The target is UPF0235 protein DVB33_08995 from Verrucomicrobiota bacterium, and the binder is a nanobody. Residues are numbered sequentially along each chain shown.

Target sequence: MHDRKNHPSNDSSNGVTRPSLPPPAFITTQADGVTLAIKLQPRASKNEIGESLGCQLRVKVTAAPVDSAANEALLHLLAETLDHPRSKMELIRGHTARQKIVKIYGITAAAIAQRLVGE

Starting nanobody: QVQLVETGGGLVQAGGSLRLSCAASGRIFSRYAIAWFRQAPGTEREFVALISRVGYRIYADSVKGRFVISRDNDKNMAYLQMNSLKSEDTAIYYCGALSPVSVNTGGWEFEDAYWGQGTQVTVSS

Structure prediction before any mutation:
């Protein structure tokens, strides 16, 4: 019992290393799922999820900025990242714009947040 | 156990750049969010940036637009590119491997933190 000199009885010690991070503003809850506000960056070096930009999530894709290729790369990346079926995802706004709204059915905002940071 | 080692600190003039590296032992690296924190003398440790397992990035307001966090899971490395450095950035910088424990109300809290011993960054005018 006394073999511990540095008695970190949890909390208040140097062990308080827990950041508390704000909820993502790019997710909007719907009755049947969520919408994600996206800022797409085409012609990137690889496909990847980026960061929050105000109320949008930056997503990078390698595809050229043509309508179908960039949109499909986006939806495929989201399906992989969220471990959620591509068939439950729909681009509902911004088919030809970098600012897009993606609807995702059958998932909660909490589940998306967990997959983006946790596990 | 995860061991983390920070490198790349040093003395730099204001307006300059440094690139910090965080090397982790083993394959455990890919399972964690990697974060940088910093601590100046007489202050509490301050969040700087985080990159999640899937590449989602979060920055403190004080460094947005100036710092870029990245990771290379194949090499068990994470990086913090620091540009446009200011004297206020002077601190010991720590990398940490974190696991989230709560995602209620849309926020995150983290546990199971592993930290390196830190690398000093000093920004002179």
């Amino acid at each position: 019992m006394h073999d511990r000199k540095n008695h970190p009885s949890n909390d208040s010690s140097n062990g308080v290393t827990r950041p508390s991070l704000p909820p993502p503003a790019f997710i909007t809850t719907q009755a049947d799922g969520v919408t994600l506000a996206i800022k797409l960056q085409p012609r990137a070096s690889k496909n990847e999820i980026g960061e929050s930009l105000g109320c949008q999530l930056r997503v990078k894709v390698t595809a050229a900025p043509v309508d179908s290729a960039a949109n499909e790369a986006l939806l495929h990346l989201l399906a992989e990242t969220l471990d959620h079926p591509r068939s439950k995802m729909e681009l509902i706004r911004g088919h030809t714009a970098r600012q897009k709204i993606v609807k995702i059915y059958g998932i909660t905002a909490a589940a998306i947040a967990q997959r983006l940071v946790g596990e | 156990q995860v061991q983390l080692v920070e490198t790349g600190g040093g003395l730099v003039q204001a307006g300059g750049s440094l690139r910090l590296s965080c090397a982790a032992s083993g394959r455990i690296f890919s399972r964690y969010a990697i974060a940088w924190f910093r601590q100046a003398p007489g202050t509490e440790r301050e969040f700087v940036a985080l990159i999640s397992r899937v590449g989602y990035r979060i920055y403190a307001d004080s460094v947005k637009g100036r710092f870029v966090i990245s990771r290379d899971n194949d090499k068990n490395m994470a990086y913090l590119q620091m540009n446009s450095l200011k004297s206020e950035d002077t601190a010991i910088y720590y990398c940490g491997a974190l696991s989230p424990v709560s995602v209620n109300t849309g926020g995150w809290e983290f546990e199971d933190a592993y930290w390196g011993q830190g690398t000093q960054v000093t920004v002179s005018s």

Every structure and every outcome below was computed, not measured: the verdicts reflect how good the interface was predicted to be, and no experiment stands behind them.

### Proline 100 to leucine, glycine 106 to arginine, glycine 107 to valine

All three substitutions sat in CDR3 of the binder. Pro100 lay against Val117 and Gly118 of the target. Gly106 and Gly107 made only slight contact with the target's Leu21 to Pro24 stretch.

The triple variant's predicted affinity for the target increased by a large margin over the starting design, so it became the best design so far. Leu100 now rested on the target's Ala113 and Gln114, while Arg106 and Val107 still made light contact around Ser20 to Pro23. Elsewhere in the binder, Val103 reached Ala110, Trp108 reached Pro23 and Trp115 reached His7. The likely reason is extra nonpolar surface on CDR3, but the three changes came together and none can be credited alone.

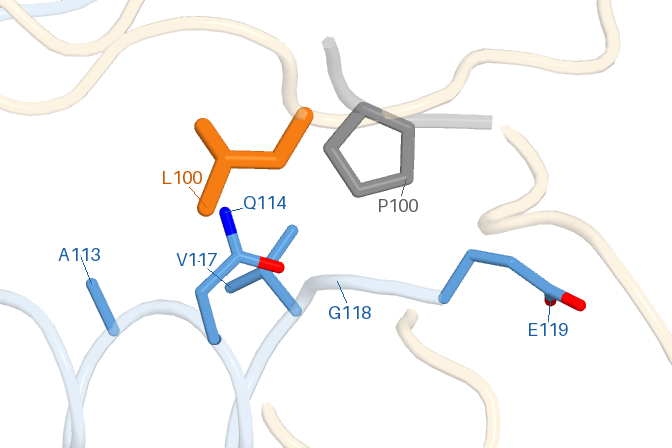
Close-up of proline 100 to leucine, with the old side chain in gray, the new one in orange and the target's Ala113, Gln114, Val117, Gly118 and Glu119 in blue. Throughout, dashed lines are the polar contacts of just the one model drawn; the text follows the consensus of the predictions, so the two can differ.

### Arginine 57 to tyrosine, isoleucine 58 to phenylalanine, threonine 105 to valine

Arg57 and Ile58 are in CDR2, Thr105 in CDR3. Arg57 shared a backbone-to-backbone hydrogen bond with the target's Gly50 and lay along Glu51. Ile58 sat on Leu21, and Thr105 grazed Pro23.

Together, these substitutions were expected to weaken binding severely, and the best design so far stayed as it was. The new residues kept most of their own contacts, with Phe58 even adding Pro22. But the modelled pose shifted, and the neighbouring Tyr56 lost its contacts with the target's Ile49 and Glu51 and its hydrogen bond to Ser52. Two bulkier side chains side by side in CDR2 may have pushed that loop out of place, though the variant can't say which change mattered.

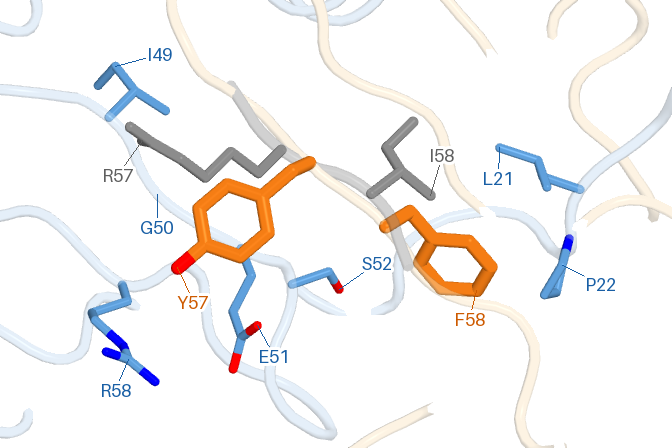
Close-up of arginine 57 to tyrosine and isoleucine 58 to phenylalanine, with the target's Leu21, Pro22, Ile49, Gly50, Glu51, Ser52 and Arg58.

### Serine 30 to aspartate, tyrosine 56 to proline, asparagine 104 to glycine

Ser30 (CDR1) and Asn104 (CDR3) made only slight contact, with the target's Glu119 and Pro23 respectively. Tyr56, in CDR2, did far more: it was surrounded by the target's Phe26, Ile49, Glu51, Leu57, Leu116 and Val117, and hydrogen-bonded to Ser52.

Carrying these three substitutions, the complex appeared far less stable in the predictions than the best design so far, which was kept. The model could not place the variant reliably, so there are no new contacts to read. Losing the large aromatic side chain at 56 is the most plausible culprit, but the other two changes were not tested separately.

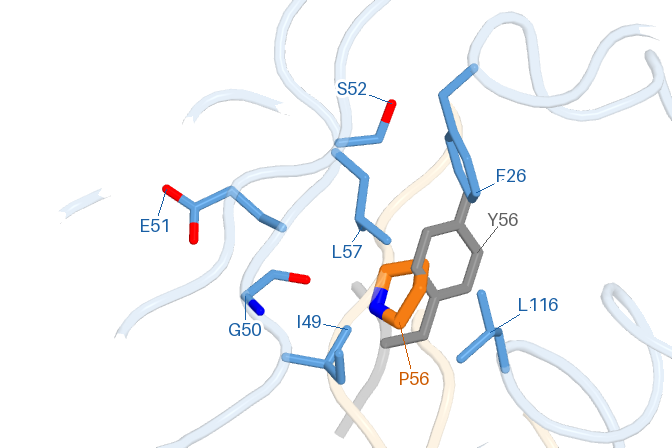
Close-up of tyrosine 56 to proline, with the target's Phe26, Ile49, Gly50, Glu51, Ser52, Leu57 and Leu116.

### Tyrosine 59 to serine

Tyr59 is at the end of CDR2 and had no consistent contact with the target at this stage.

Against the target, the variant was predicted to perform about on par with the best design so far, so it was not carried forward. Ser59 made no consistent contact either. The framework residue Trp115 lost its contact with the target's His7, apparently at little cost. A side chain that does little at the interface can plausibly be trimmed without much effect.

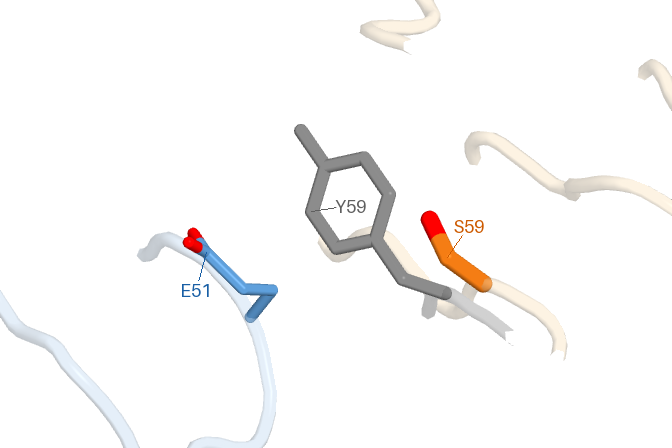
Close-up of tyrosine 59 to serine, with the target's Glu51.

### Valine 107 to glycine

This substitution took one of the CDR3 changes from the first variant back to its original residue. Val107 made light contact with the target's Ser20, Leu21 and Pro23.

Against this target, the change was predicted to be unfavorable, by a plain margin rather than a drastic one, and valine stayed. Gly107 had no consistent contact left. Glycine has no side chain to offer this proline-rich, mostly nonpolar strip. Because only one residue changed, this is fair evidence that valine was helping at 107.

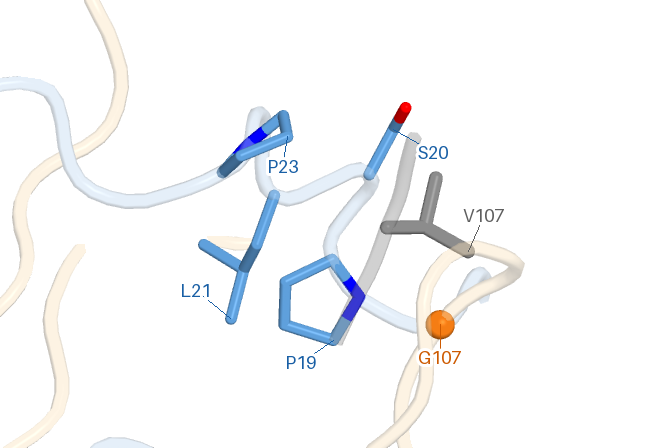
Close-up of valine 107 to glycine, with the target's Pro19, Ser20, Leu21 and Pro23.

### Tyrosine 56 to phenylalanine

Here the only thing removed was a hydroxyl group. Tyr56 sat among the target's Phe26, Ile49, Glu51, Leu57, Leu116 and Val117, with a hydrogen bond to Ser52.

Next to the best design so far, this variant was predicted to be a better binder, and it took over that place. Phe56 kept the nonpolar neighbours and now lay against Ser52 instead of hydrogen-bonding to it. Arg57 gained a backbone-to-backbone hydrogen bond with the target's Ser52, and Trp108 reached Ile27. The simplest inference is that this mostly greasy pocket suits a ring with no polar group to bury.

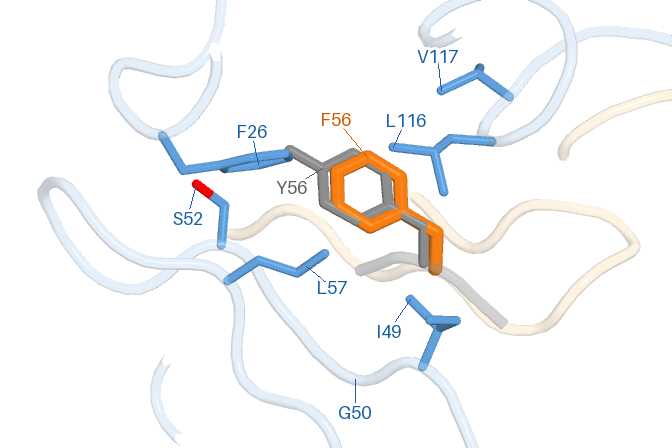
Close-up of tyrosine 56 to phenylalanine, with the target's Phe26, Ile49, Gly50, Ser52, Leu57, Leu116 and Val117.

### Serine 52 to tyrosine

Ser52 is a small CDR2 residue. Its side chain hydrogen-bonded to the backbone of the target's Leu116, and it also lay against Val117.

The tyrosine variant's predicted affinity for the target decreased sharply, and the best design so far was retained. The model gave no reliable placement for it. Tyrosine is much larger than serine, so it probably didn't fit where the small side chain had been.

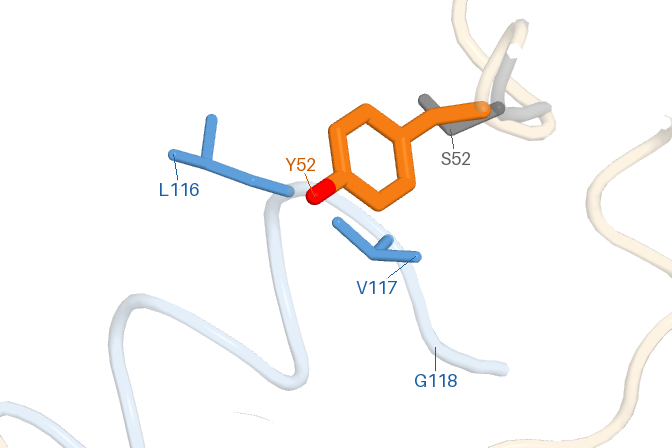
Close-up of serine 52 to tyrosine, the variant laid onto the earlier design's pose, with the target's Leu116, Val117 and Gly118.

### Phenylalanine 56 to threonine, arginine 57 to methionine, leucine 100 to threonine

Phe56 filled the nonpolar pocket described above. Arg57 held backbone-to-backbone hydrogen bonds with the target's Gly50 and Ser52 and lay along Glu51. Leu100, in CDR3, rested on Ala113, Gln114 and Val117, and its backbone hydrogen-bonded to Gln114.

This combination was expected to weaken binding heavily, and it was dropped. Again the modelled placement was unreliable. Two of the three changes swapped a large nonpolar side chain for a small, more polar one, which would fit a loss of nonpolar contact, but the variant doesn't separate them.

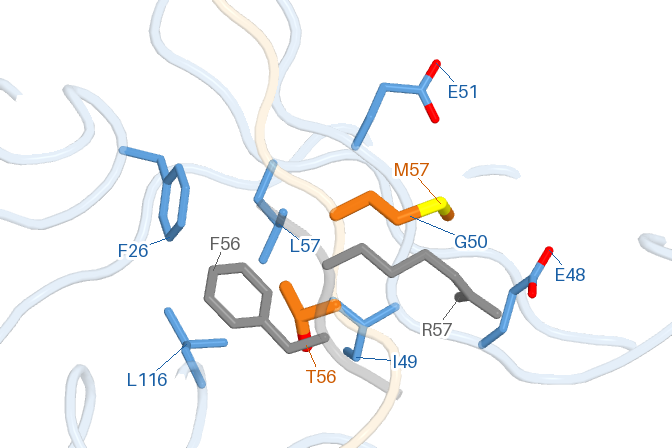
Close-up of phenylalanine 56 to threonine and arginine 57 to methionine, with the target's Phe26, Glu48, Ile49, Gly50, Glu51, Leu57 and Leu116.

### Leucine 98 to arginine

Leu98, at the start of CDR3, lay against the target's Pro19.

Carrying this single substitution, the complex appeared far less stable in the predictions than the best design so far, which stood. Arg98 only grazed Pro19. The binder's Phe37 also came off Pro19, Trp108 left Ile27, and Arg57 lost its bond to Ser52. Two gains elsewhere, a hydrogen bond from Arg53 to the backbone of Gly118 and contact between Val107 and Ser20, did not make up for it. A long charged side chain was probably a poor match for a nonpolar spot beside a proline.

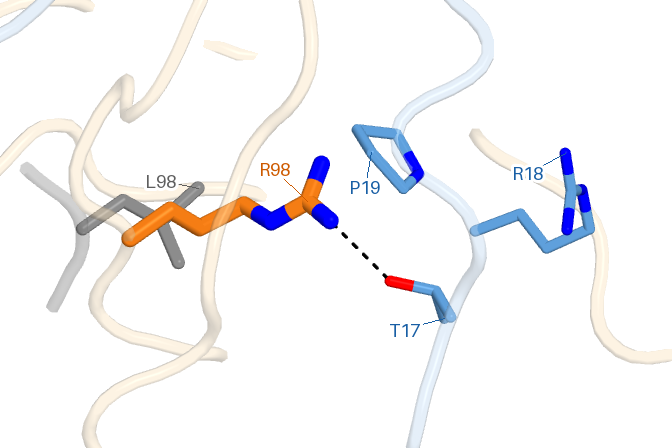
Close-up of leucine 98 to arginine, with the target's Thr17, Arg18 and Pro19.

### Arginine 57 to alanine

Arg57 contributed backbone-to-backbone hydrogen bonds with the target's Gly50 and Ser52, plus contact with Glu51.

Against the target, the alanine variant was predicted to perform better than the best design so far, and it replaced it. Ala57 kept every one of those contacts. The pose shifted somewhat, bringing the binder's Val101 against Arg18 and giving Glu111 a salt bridge with Arg18. Backbone hydrogen bonds don't depend on a long side chain, so the arginine's was probably dispensable here.

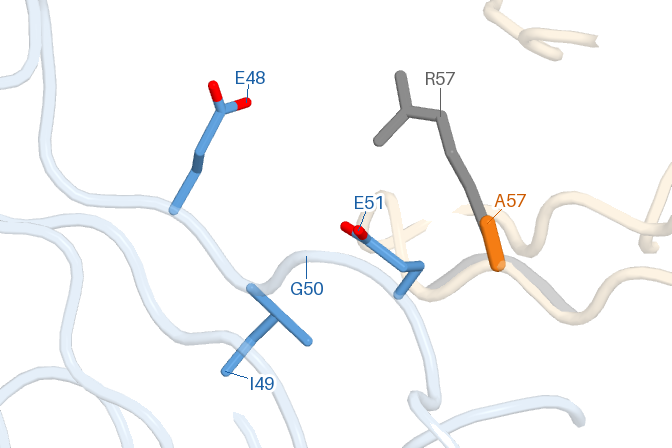
Close-up of arginine 57 to alanine, with the target's Glu48, Ile49, Gly50 and Glu51.

### Tyrosine 59 to tryptophan

In the shifted pose, Tyr59 did touch the target, lying against Glu51.

For this target, the tryptophan was predicted to be unfavorable, again plainly but not drastically, and tyrosine stayed. Trp59 still contacted Glu51, while the salt bridge between the binder's Glu111 and the target's Arg18 disappeared. Tryptophan's extra bulk may have been awkward here, but the contacts alone don't settle it.

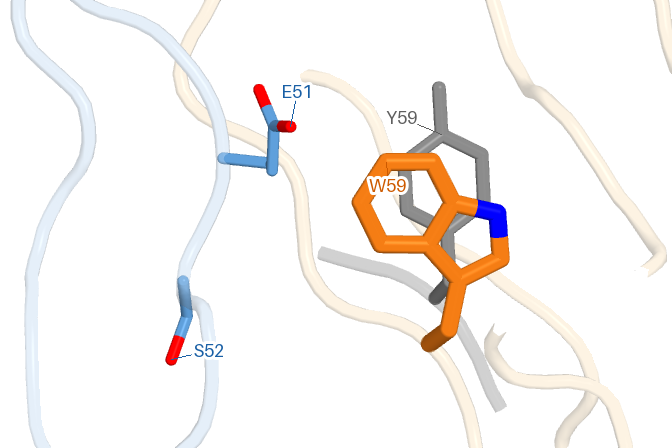
Close-up of tyrosine 59 to tryptophan, with the target's Glu51 and Ser52.

### Serine 99 to arginine

Ser99, in CDR3, had no consistent contact with the target.

Relative to the best design so far, this variant was predicted to be an essentially unchanged binder, and it was not adopted. Arg99 just brushed Glu119. Both recent contacts with the target's Arg18, from Val101 and Glu111, were lost. The opposite charges of Arg99 and Glu119 could have offset some of that, but the contact was slight.

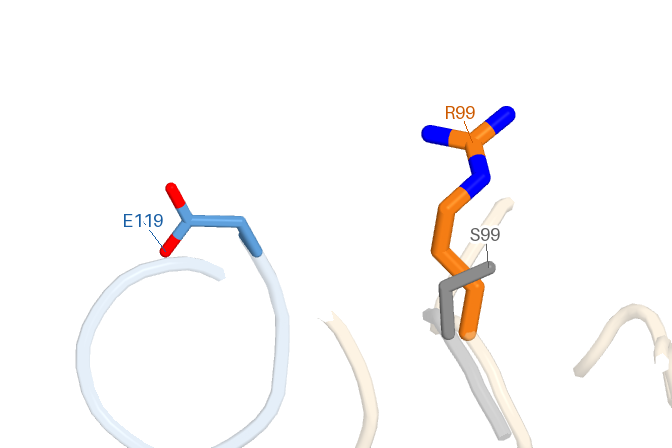
Close-up of serine 99 to arginine, with the target's Glu119.

### Arginine 31 to tyrosine, tyrosine 59 to phenylalanine, arginine 106 to serine

Arg31 (CDR1) grazed the target's Glu119, Tyr59 lay against Glu51, and Arg106 (CDR3) lightly touched Pro22 and Pro23.

The variant's predicted affinity for the target was maintained, roughly, so the best design so far remained. Tyr31 lost its contact, while Phe59 and Ser106 kept theirs. Val107 gained contact with Ser20, and the Glu111 to Arg18 salt bridge went missing again. The residues replaced were mostly peripheral, which fits a small net effect, although opposing effects could also have cancelled.

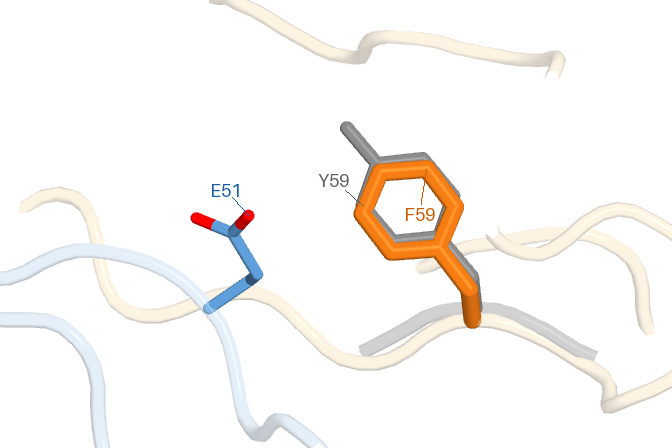
Close-up of tyrosine 59 to phenylalanine, with the target's Glu51.

### Threonine 105 to serine

Thr105, in CDR3, made only slight contact with the target's Pro23.

This one-methyl trim was expected to weaken binding severely, and threonine was kept. The model found no reliable placement. Nothing in the contacts explains so large a drop from so small a change, so treat this result with caution.

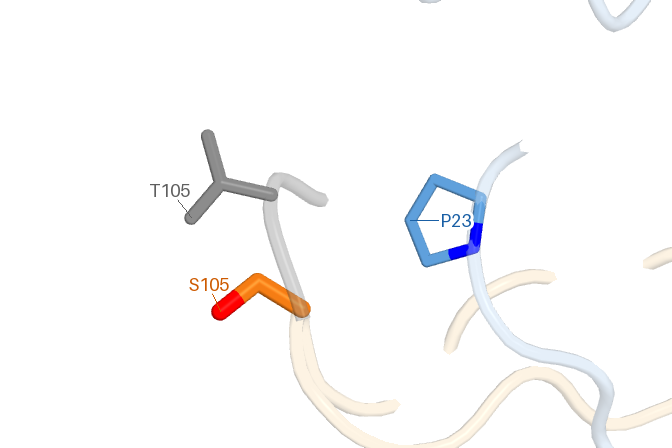
Close-up of threonine 105 to serine, the variant laid onto the earlier design's pose, with the target's Pro23.

### Arginine 53 to serine, threonine 105 to serine, aspartate 112 to valine

Arg53 (CDR2) grazed the target's Gly118 and Glu119. Thr105 lightly touched Pro23, and Asp112 (CDR3) lay against Pro19.

Carrying all three, the complex appeared more stable in the predictions than the best design so far, and it was carried forward. Ser53 lost its contact and Ser105 kept its light touch. Val112 stayed on Pro19 and added a backbone-to-backbone hydrogen bond with Thr17. The pose shifted, and Glu109 replaced Glu111 as the salt-bridge partner of Arg18. An uncharged side chain beside Pro19 is a reasonable explanation, but the gain belongs to the set.

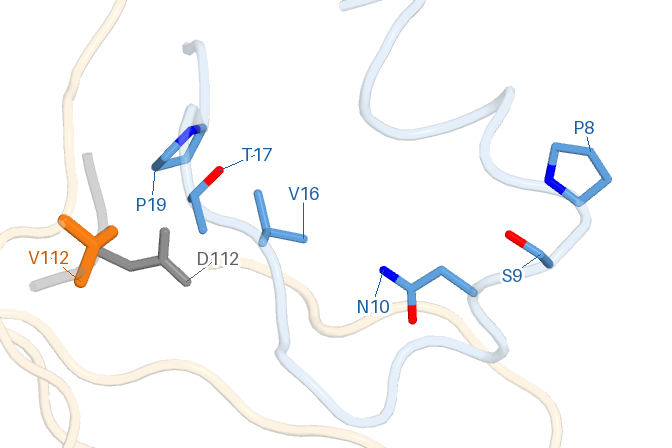
Close-up of aspartate 112 to valine, with the target's Pro8, Ser9, Asn10, Val16, Thr17 and Pro19.

### The overall best, and what this target seems to want

That last variant was the overall best, predicted to be a far better binder than the starting design.

Final nanobody: QVQLVETGGGLVQAGGSLRLSCAASGRIFSRYAIAWFRQAPGTEREFVALISSVGFAIYADSVKGRFVISRDNDKNMAYLQMNSLKSEDTAIYYCGALSLVSVNSRVWEFEVAYWGQGTQVTVSS

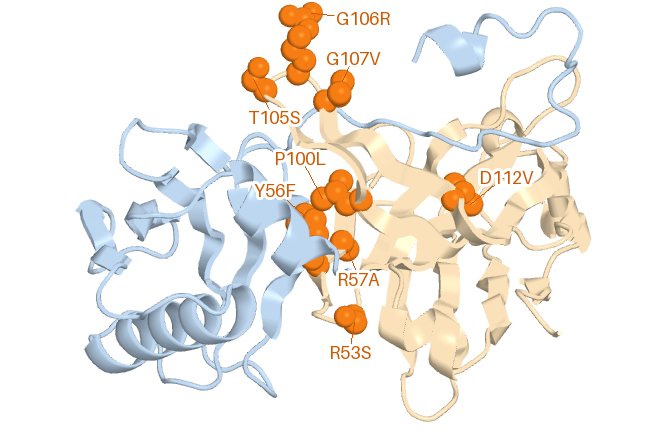
The whole final complex, with the target in pale blue, the binder in pale orange and the side chains that differ from the start as orange spheres.

The predictions favor a largely nonpolar binder surface. Position 56 matters most clearly: it wants a large aromatic ring, with phenylalanine ahead of tyrosine, to fill the pocket formed by the target's Phe26, Ile49, Leu57, Leu116 and Val117. Proline and threonine there both appeared in failing combinations. Position 52 should stay small and able to hydrogen-bond to the backbone of Leu116; tyrosine was far worse.

In CDR3, keep leucine at 98 and avoid arginine. Valine suits 107 better than glycine. Leucine at 100 and valine at 112 look sensible, but each arrived with other changes. Trp108 and Phe110 were never varied, yet they cover much of the target's Leu21, Ala113 and Val117 surface in the final model, so they are worth preserving.

At 57, alanine did better than arginine, as the useful bonds there come from the backbone. Position 59 tolerated serine, and phenylalanine in a combination, but not tryptophan. A salt bridge to the target's Arg18 looks optional, since variants that lost it sometimes held level. Position 105 remains unresolved: serine failed alone, yet was part of the best design.